Student: The target is the putative mitochondrial redox protein FMP46 from Eremothecium.

Target sequence: MSLLRTLQMQPRVITVFAEHANVGAASEILGALKTASGPKCKVQVSTMFPTLEQLIYMSEINRTAVAAQVPRLSELLQKPSFSEEFSSPLAQCTQDGVWRSQGGLWVDWEKRLLGADGQSVHELLGSSTMTID

Starting minibinder: MSESSSRLSLKRLFRRLMPYFLEIFGIYHQNAKKGGKGKQKRRYREMMKQFRAARRILKRLENEQ

Modelled complex:
């Protein structure tokens, strides 16, 4: 079995950044993902702020959506990798003013899709094939 | 053998691996941040510098599509 074929059998990863999985935007996003993502998708919830590298990649996908959820995004993108905000609990980031309260972001890393609500899940994943690739 | 075909295969492999790279690097980031050791942090920064350079190269190849 080739390495490429083995990797293609692994599920596609969608990450949801949210303070809590069962409130606010996170519950809306996760609910939409249950209907819009196929059996080949692995949905992970992160209650930690992205690393700098994740934040850069997410901003390359959809800077407008990221900037709406992450105040001071431009400043954060210029900070060193180990600045306090990166990989910090989102509850703390909310208090520090770099995460909007009860907000969330979802990201499909492979397909390079990103949004901040359940409607964006349906629009971006629902308009593309939700069937197995 | 087309150069474009080889570039497409490499780009597809990298995008397929991207979430696993980001997950692994996130674990290293958390460990280095919690450990507080300057050597671990320096190693992480160097690894990210190389990763960013590789991404930039692959993005250039993608744009030559």
């Amino acid at each position: 079995m080739s390495l490429l074929r083995t990797l293609q059998m692994q599920p596609r990863v969608i990450t949801v950044f949210a303070e809590h999985a069962n409130v606010g935007a996170a519950s809306e996003i996760l609910g939409a993902l249950k209907t819009a993502s196929g059996p080949k998708c692995k949905v992970q919830v992160s209650t930690m702020f992205p690393t700098l590298e994740q934040l850069i990649y997410m901003s390359e996908i959809n800077r407008t959506a990221v900037a709406a959820q992450v105040p001071r995004l431009s400043e954060l993108l210029q900070k060193p990798s180990f600045s306090e905000e990166f990989s910090s609990p989102l509850a703390q980031c909310t208090q520090d003013g770099v995460w909007r309260s009860q907000g969330g972001l979802w990201v499909d890393w492979e397909k390079r899709l990103l949004g901040a609500d359940g409607q964006s899940v349906h629009e971006l994943l629902g308009s593309s094939t939700m069937t197995i690739d | 053998m087309s150069e474009s075909s080889s570039r497409l295969s490499l780009k597809r492999l990298f995008r397929r691996l991207m979430p696993y790279f980001l997950e692994i690097f996130g674990i290293y980031h958390q460990n280095a941040k919690k450990g507080g050791k300057g050597k671990q942090k320096r190693r992480y920064r160097e690894m990210m510098k190389q990763f960013r350079a590789a991404r930039r190269i692959l993005k250039r190849l993608e744009n030559e599509q």

All structures and changes in binding here are predictions, not measurements.

In the binder's second helix, R52 lies against the target's E53 and forms a salt bridge with it. What does R52→Y do?

Tutor: It is computed to be strongly favorable, and this mutant becomes the parent. Y52 only grazes the target's E53 and I56. Elsewhere, the binder's L13, P19 and Y20 gain contacts with the target's L4, E110 and L7, respectively, while others lapse, including Y20's hydrogen bond to the target's P11 backbone. The tyrosine's own contacts hardly explain the gain, which may come from the binder settling differently.

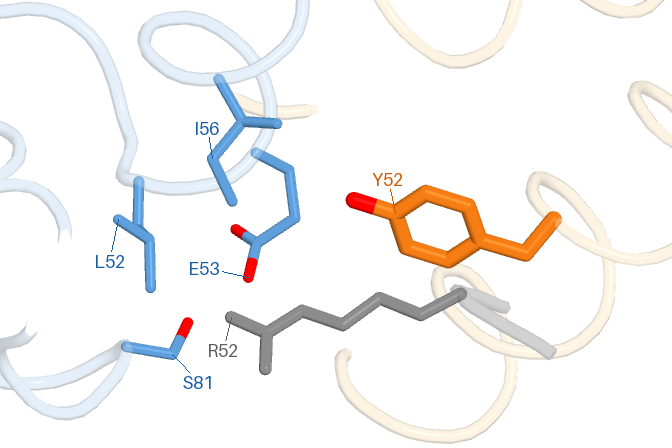
R52→Y near the target's E53 and I56, with the old side chain gray, the new one orange and target residues blue. Here and below, any dashes link polar atoms that lie close in one sampled model; the text follows the consensus of the predictions, so the two can differ.

Student: M48, on the same helix, also rests against the target's E53. How about M48→N?

Tutor: That replacement is computed to be very unfavorable. N48 keeps the contact and adds a hydrogen bond to E53, but the binder loses hydrogen bonds from Y44 to the target's T51 and from E23 to the target's V13 backbone. Methionine's longer, nonpolar chain probably supports the surrounding fit better.

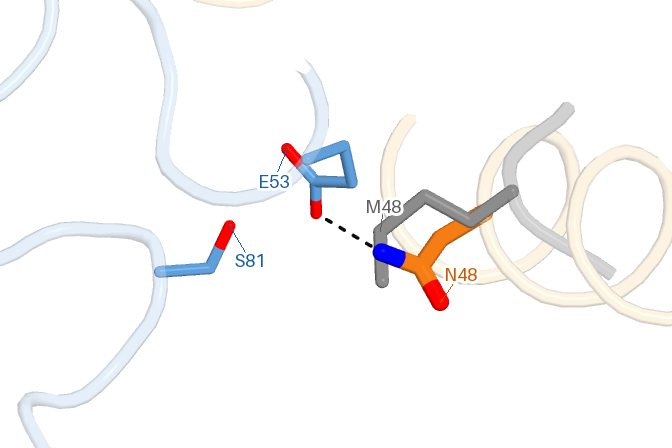
M48→N beside the target's E53 and S81.

Student: The binder's Y44 hydrogen-bonds to the target's T51 and E53 and leans on E53 and F82. What happens with Y44→H?

Tutor: The computed effect is strongly unfavorable, and the binder shifts. H44 sits against the target's P80, S81 and F82, hydrogen-bonding to S81 instead. In the first helix, R16 loses its hold on the target's L7, and R15 comes near the like-charged R112 of the target. Histidine may be too short to bridge the sites tyrosine joins.

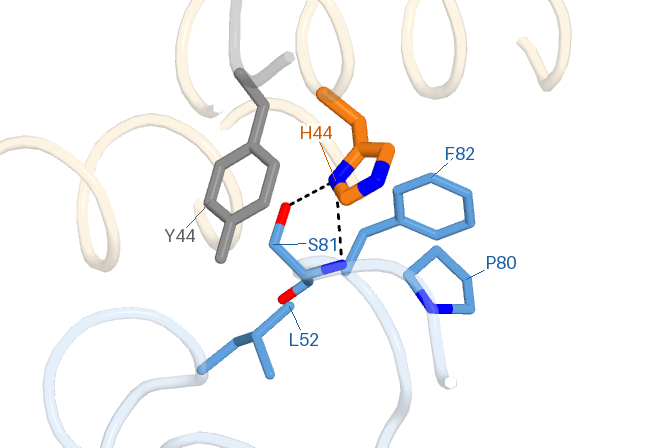
Y44→H with the target's P80, S81 and F82, the old binder overlaid on the new pose.

Student: In the first helix, H29 nestles among the target's T51, F82, F86 and S87, hydrogen-bonding to S87 and the S81 backbone. And H29→T?

Tutor: It is computed to be highly unfavorable, and the binder can no longer be placed reliably. New contacts therefore can't be read, but threonine likely lacks the reach to fill this site and make those bonds.

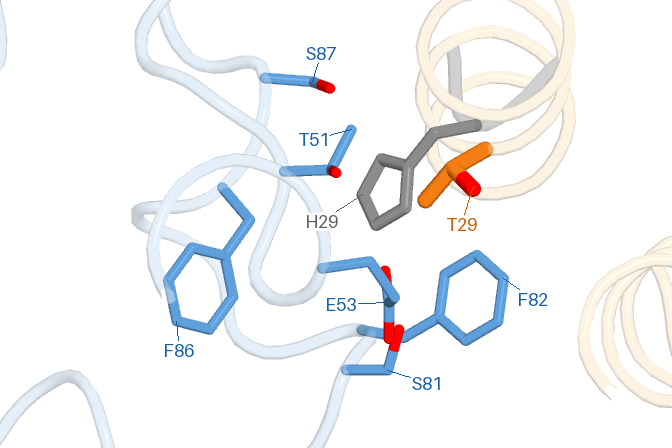
H29→T overlaid on the parent's pose, near the target's T51, S81, F82, F86 and S87.

Student: P19, also in the first helix, touches the target's W109 and E110. What comes of P19→A?

Tutor: This is computed to be favorable, and the mutant, carrying Y52 and A19, is the new parent. A19 touches the same residues, so contacts don't explain the gain. Proline lacks the backbone NH needed for helical hydrogen bonding, so alanine plausibly steadies the helix.

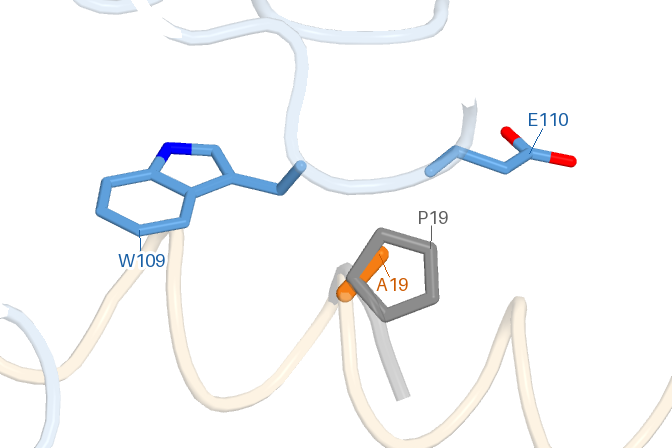
P19→A beside the target's W109 and E110.

Student: Further along that helix, F25 lies against the target's E53 and Q54. What about F25→L?

Tutor: A large unfavorable change is computed. L25 keeps Q54 but loses E53. The binder's E23 also lets go of the target's V13 backbone and W109, and Y44 loses its bond to T51. The broad ring may brace its neighbors in a way leucine cannot.

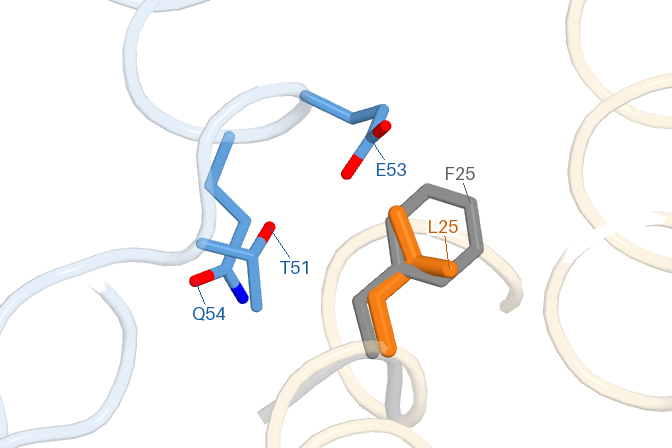
F25→L with the target's T51, E53 and Q54.

Student: The binder's K33 touches the target's E84 and hydrogen-bonds to the backbone of E84 and F86. Does K33→R matter?

Tutor: It is computed to be about neutral, so the parent keeps lysine. R33 preserves those interactions and adds contact with F82. Either long, positive side chain seems able to serve this loop's backbone oxygens.

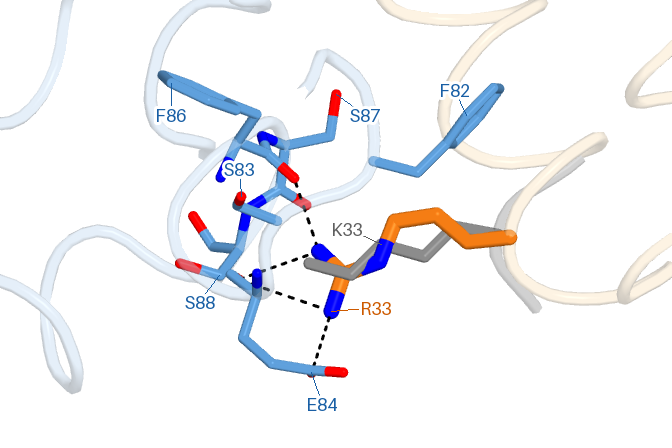
R33 and K33 in the K33→R mutant comparison, beside the target's F82, E84 and F86.

Student: R15, in the first helix, only brushes the target's E110. What does R15→G do?

Tutor: Predicted binding is essentially unchanged, and the parent stays. G15 has no lasting contact with the target, which suggests the arginine contributes little.

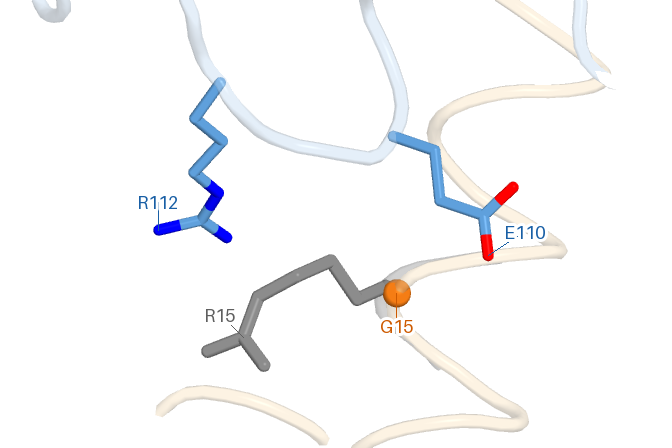
R15→G near the target's E110 and R112.

Student: In the second helix, R45 rests on the target's F82. How does R45→F fare?

Tutor: The computed effect is negligible, so it isn't kept. F45 also meets F82. Apparently an aromatic ring offers no more here than arginine does.

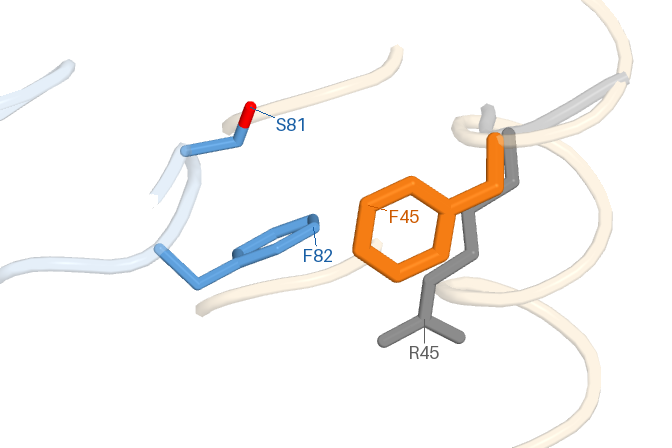
R45→F beside the target's S81 and F82.

Student: L22, in the first helix, fits against the target's Q54, Y57 and W109, and its backbone hydrogen-bonds to Q54. What about L22→K?

Tutor: That is computed to be strongly unfavorable. K22 retains the backbone bond and the aromatic contacts but no longer packs against Q54. The binder also loses Y44's bond to T51 and R55's salt bridge to the target's E60. A flexible, charged chain probably fills this partly aromatic site poorly.

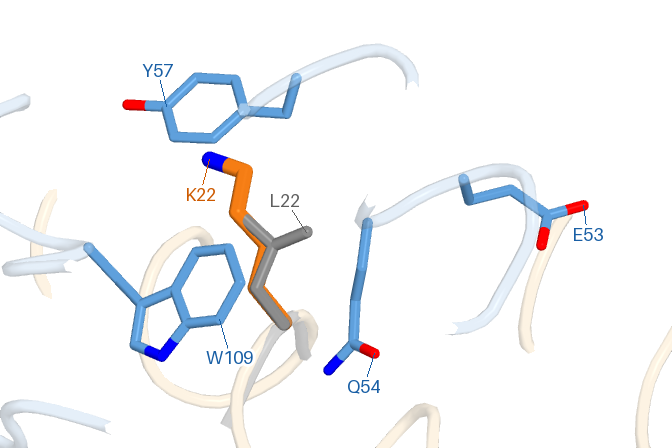
L22→K among the target's Q54, Y57 and W109.

Student: Back to the binder's H29, held between the target's T51 and the loop from S81 to S87. What happens with H29→G?

Tutor: The mutant is computed to be very unfavorable. G29 makes only faint contact with T51 and S87, and the hydrogen bonds are gone. The binder's Q30 picks up the target's M48, evidently without compensating. As with threonine, the site seems to miss histidine's ring and polar nitrogens.

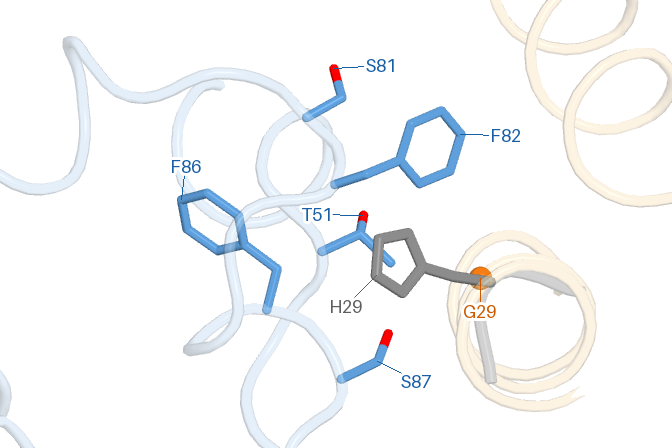
H29→G with the target's T51, S81, F82, F86 and S87.

Student: And L22→Y, where leucine meets the target's Q54, Y57 and W109?

Tutor: It is computed to be unfavorable, though less so than lysine. Y22 keeps all of leucine's partners, yet the binder's Y44 and R55 again lose their links to T51 and E60. The larger ring may nudge the second helix out of position.

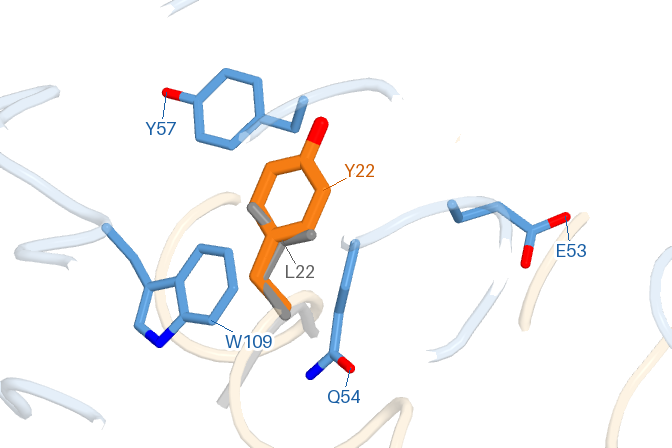
L22→Y among the target's Q54, Y57 and W109.

Student: What does L22→I do against those same target residues?

Tutor: Despite the similar chemistry, the computed change is strongly unfavorable. I22 keeps those contacts and adds E53, while the binder's E23 loses its bond to the V13 backbone. The contacts explain little of so large a drop. Isoleucine branches nearer the backbone, so all the replacements here suggest that leucine's particular shape matters.

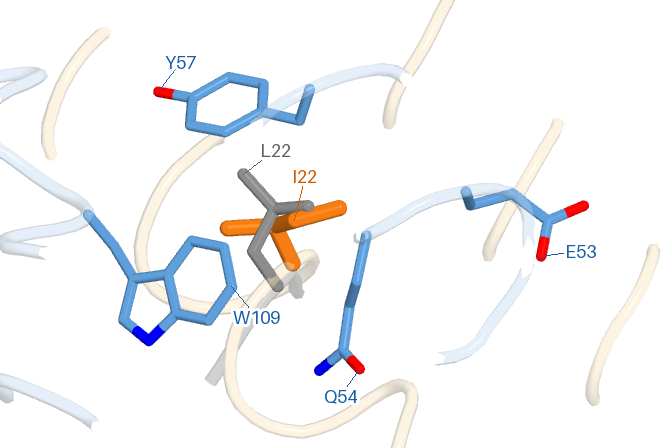
L22→I with the target's E53, Q54, Y57 and W109.

Student: Returning to the binder's R15 and its glancing contact with the target's E110, what about R15→N?

Tutor: It is computed to make no real difference, and the parent keeps arginine. N15 hydrogen-bonds to the target's R112 and E110 backbone, and the binder's E62 gains a salt bridge with R112. Such peripheral polar contacts may do little more than replace bonds to water.

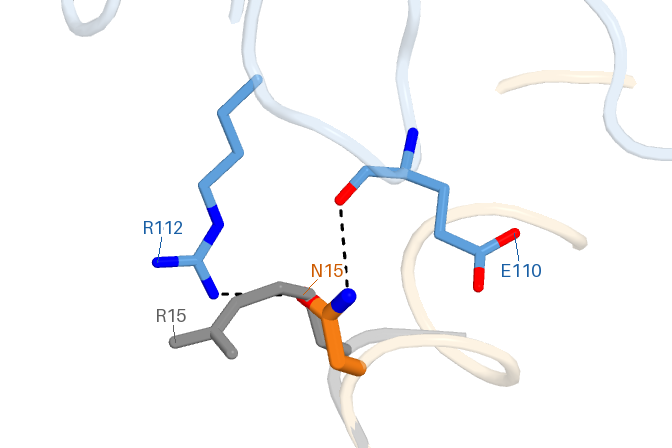
R15→N beside the target's E110 and R112.

Student: How does F25→Q turn out, at the ring that contacts the target's E53 and Q54?

Tutor: Unfavorable is the computed outcome, though milder than with leucine. Q25 turns to the target's T51 and hydrogen-bonds to it, and the binder's Y52 gains a bond to E53. However, Y44 loses its T51 bond and its packing against E53, and the binder's K41 leaves F82. The new bonds may only partly make up for the ring's support.

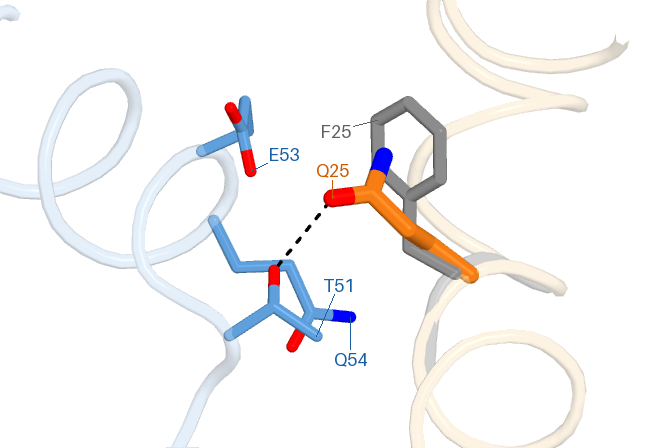
F25→Q with the target's T51, E53 and Q54.

Student: And Y44→D, where the binder's tyrosine links the target's T51, E53 and F82?

Tutor: It is computed to be severely unfavorable, with no trustworthy placement of the binder. Aspartate, like histidine, is probably too short, and it would also bring negative charge near E53.

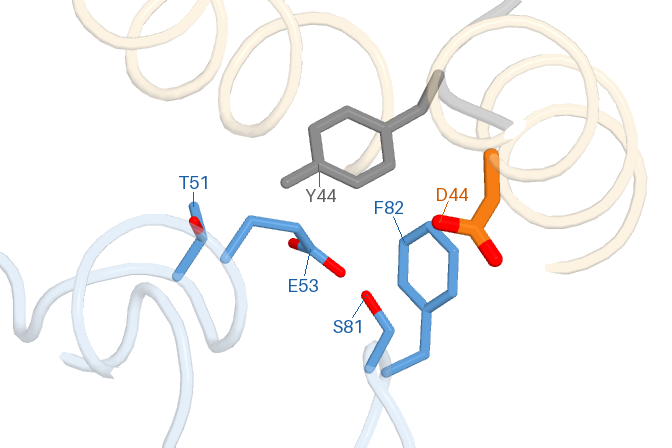
Y44→D overlaid on the parent's pose, near the target's T51, E53 and F82.

Student: Which design comes out best?

Tutor: The parent carrying R52→Y and P19→A. Its predicted binding is far better than the starting design's, and its interface is modelled with confidence.

Final sequence: MSESSSRLSLKRLFRRLMAYFLEIFGIYHQNAKKGGKGKQKRRYREMMKQFYAARRILKRLENEQ

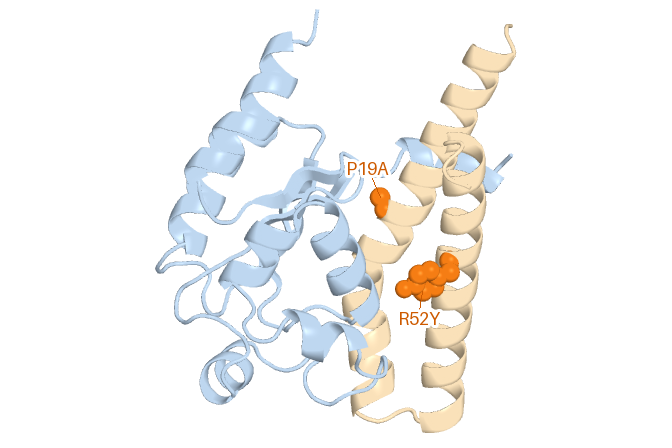
The final complex, with the target pale blue, the binder pale orange and the side chains from R52→Y and P19→A as orange spheres.

Student: What does this target want from a binder?

Tutor: The predictions favor a closely fitted core: leucine at binder position 22 against the target's Q54, Y57 and W109, phenylalanine at 25 over E53 and Q54, and histidine at 29 reaching the loop from S81 to S87. In the second helix, they favor tyrosine at 44 linking T51, E53 and F82, with methionine at 48 beside E53. Alanine is preferred to proline at 19, and tyrosine to arginine at 52.

Lysine or arginine suits position 33, and positions 15 and 45 tolerate the replacements tried. The binder's R16, L17 and Y20 against the target's L7, E23 at V13 and R55 at E60 also line the modelled interface, but are untested. The predictions argue against shrinking or reshaping the core side chains, adding charge at 22 or 44, or accepting a new hydrogen bond at the cost of the surrounding fit.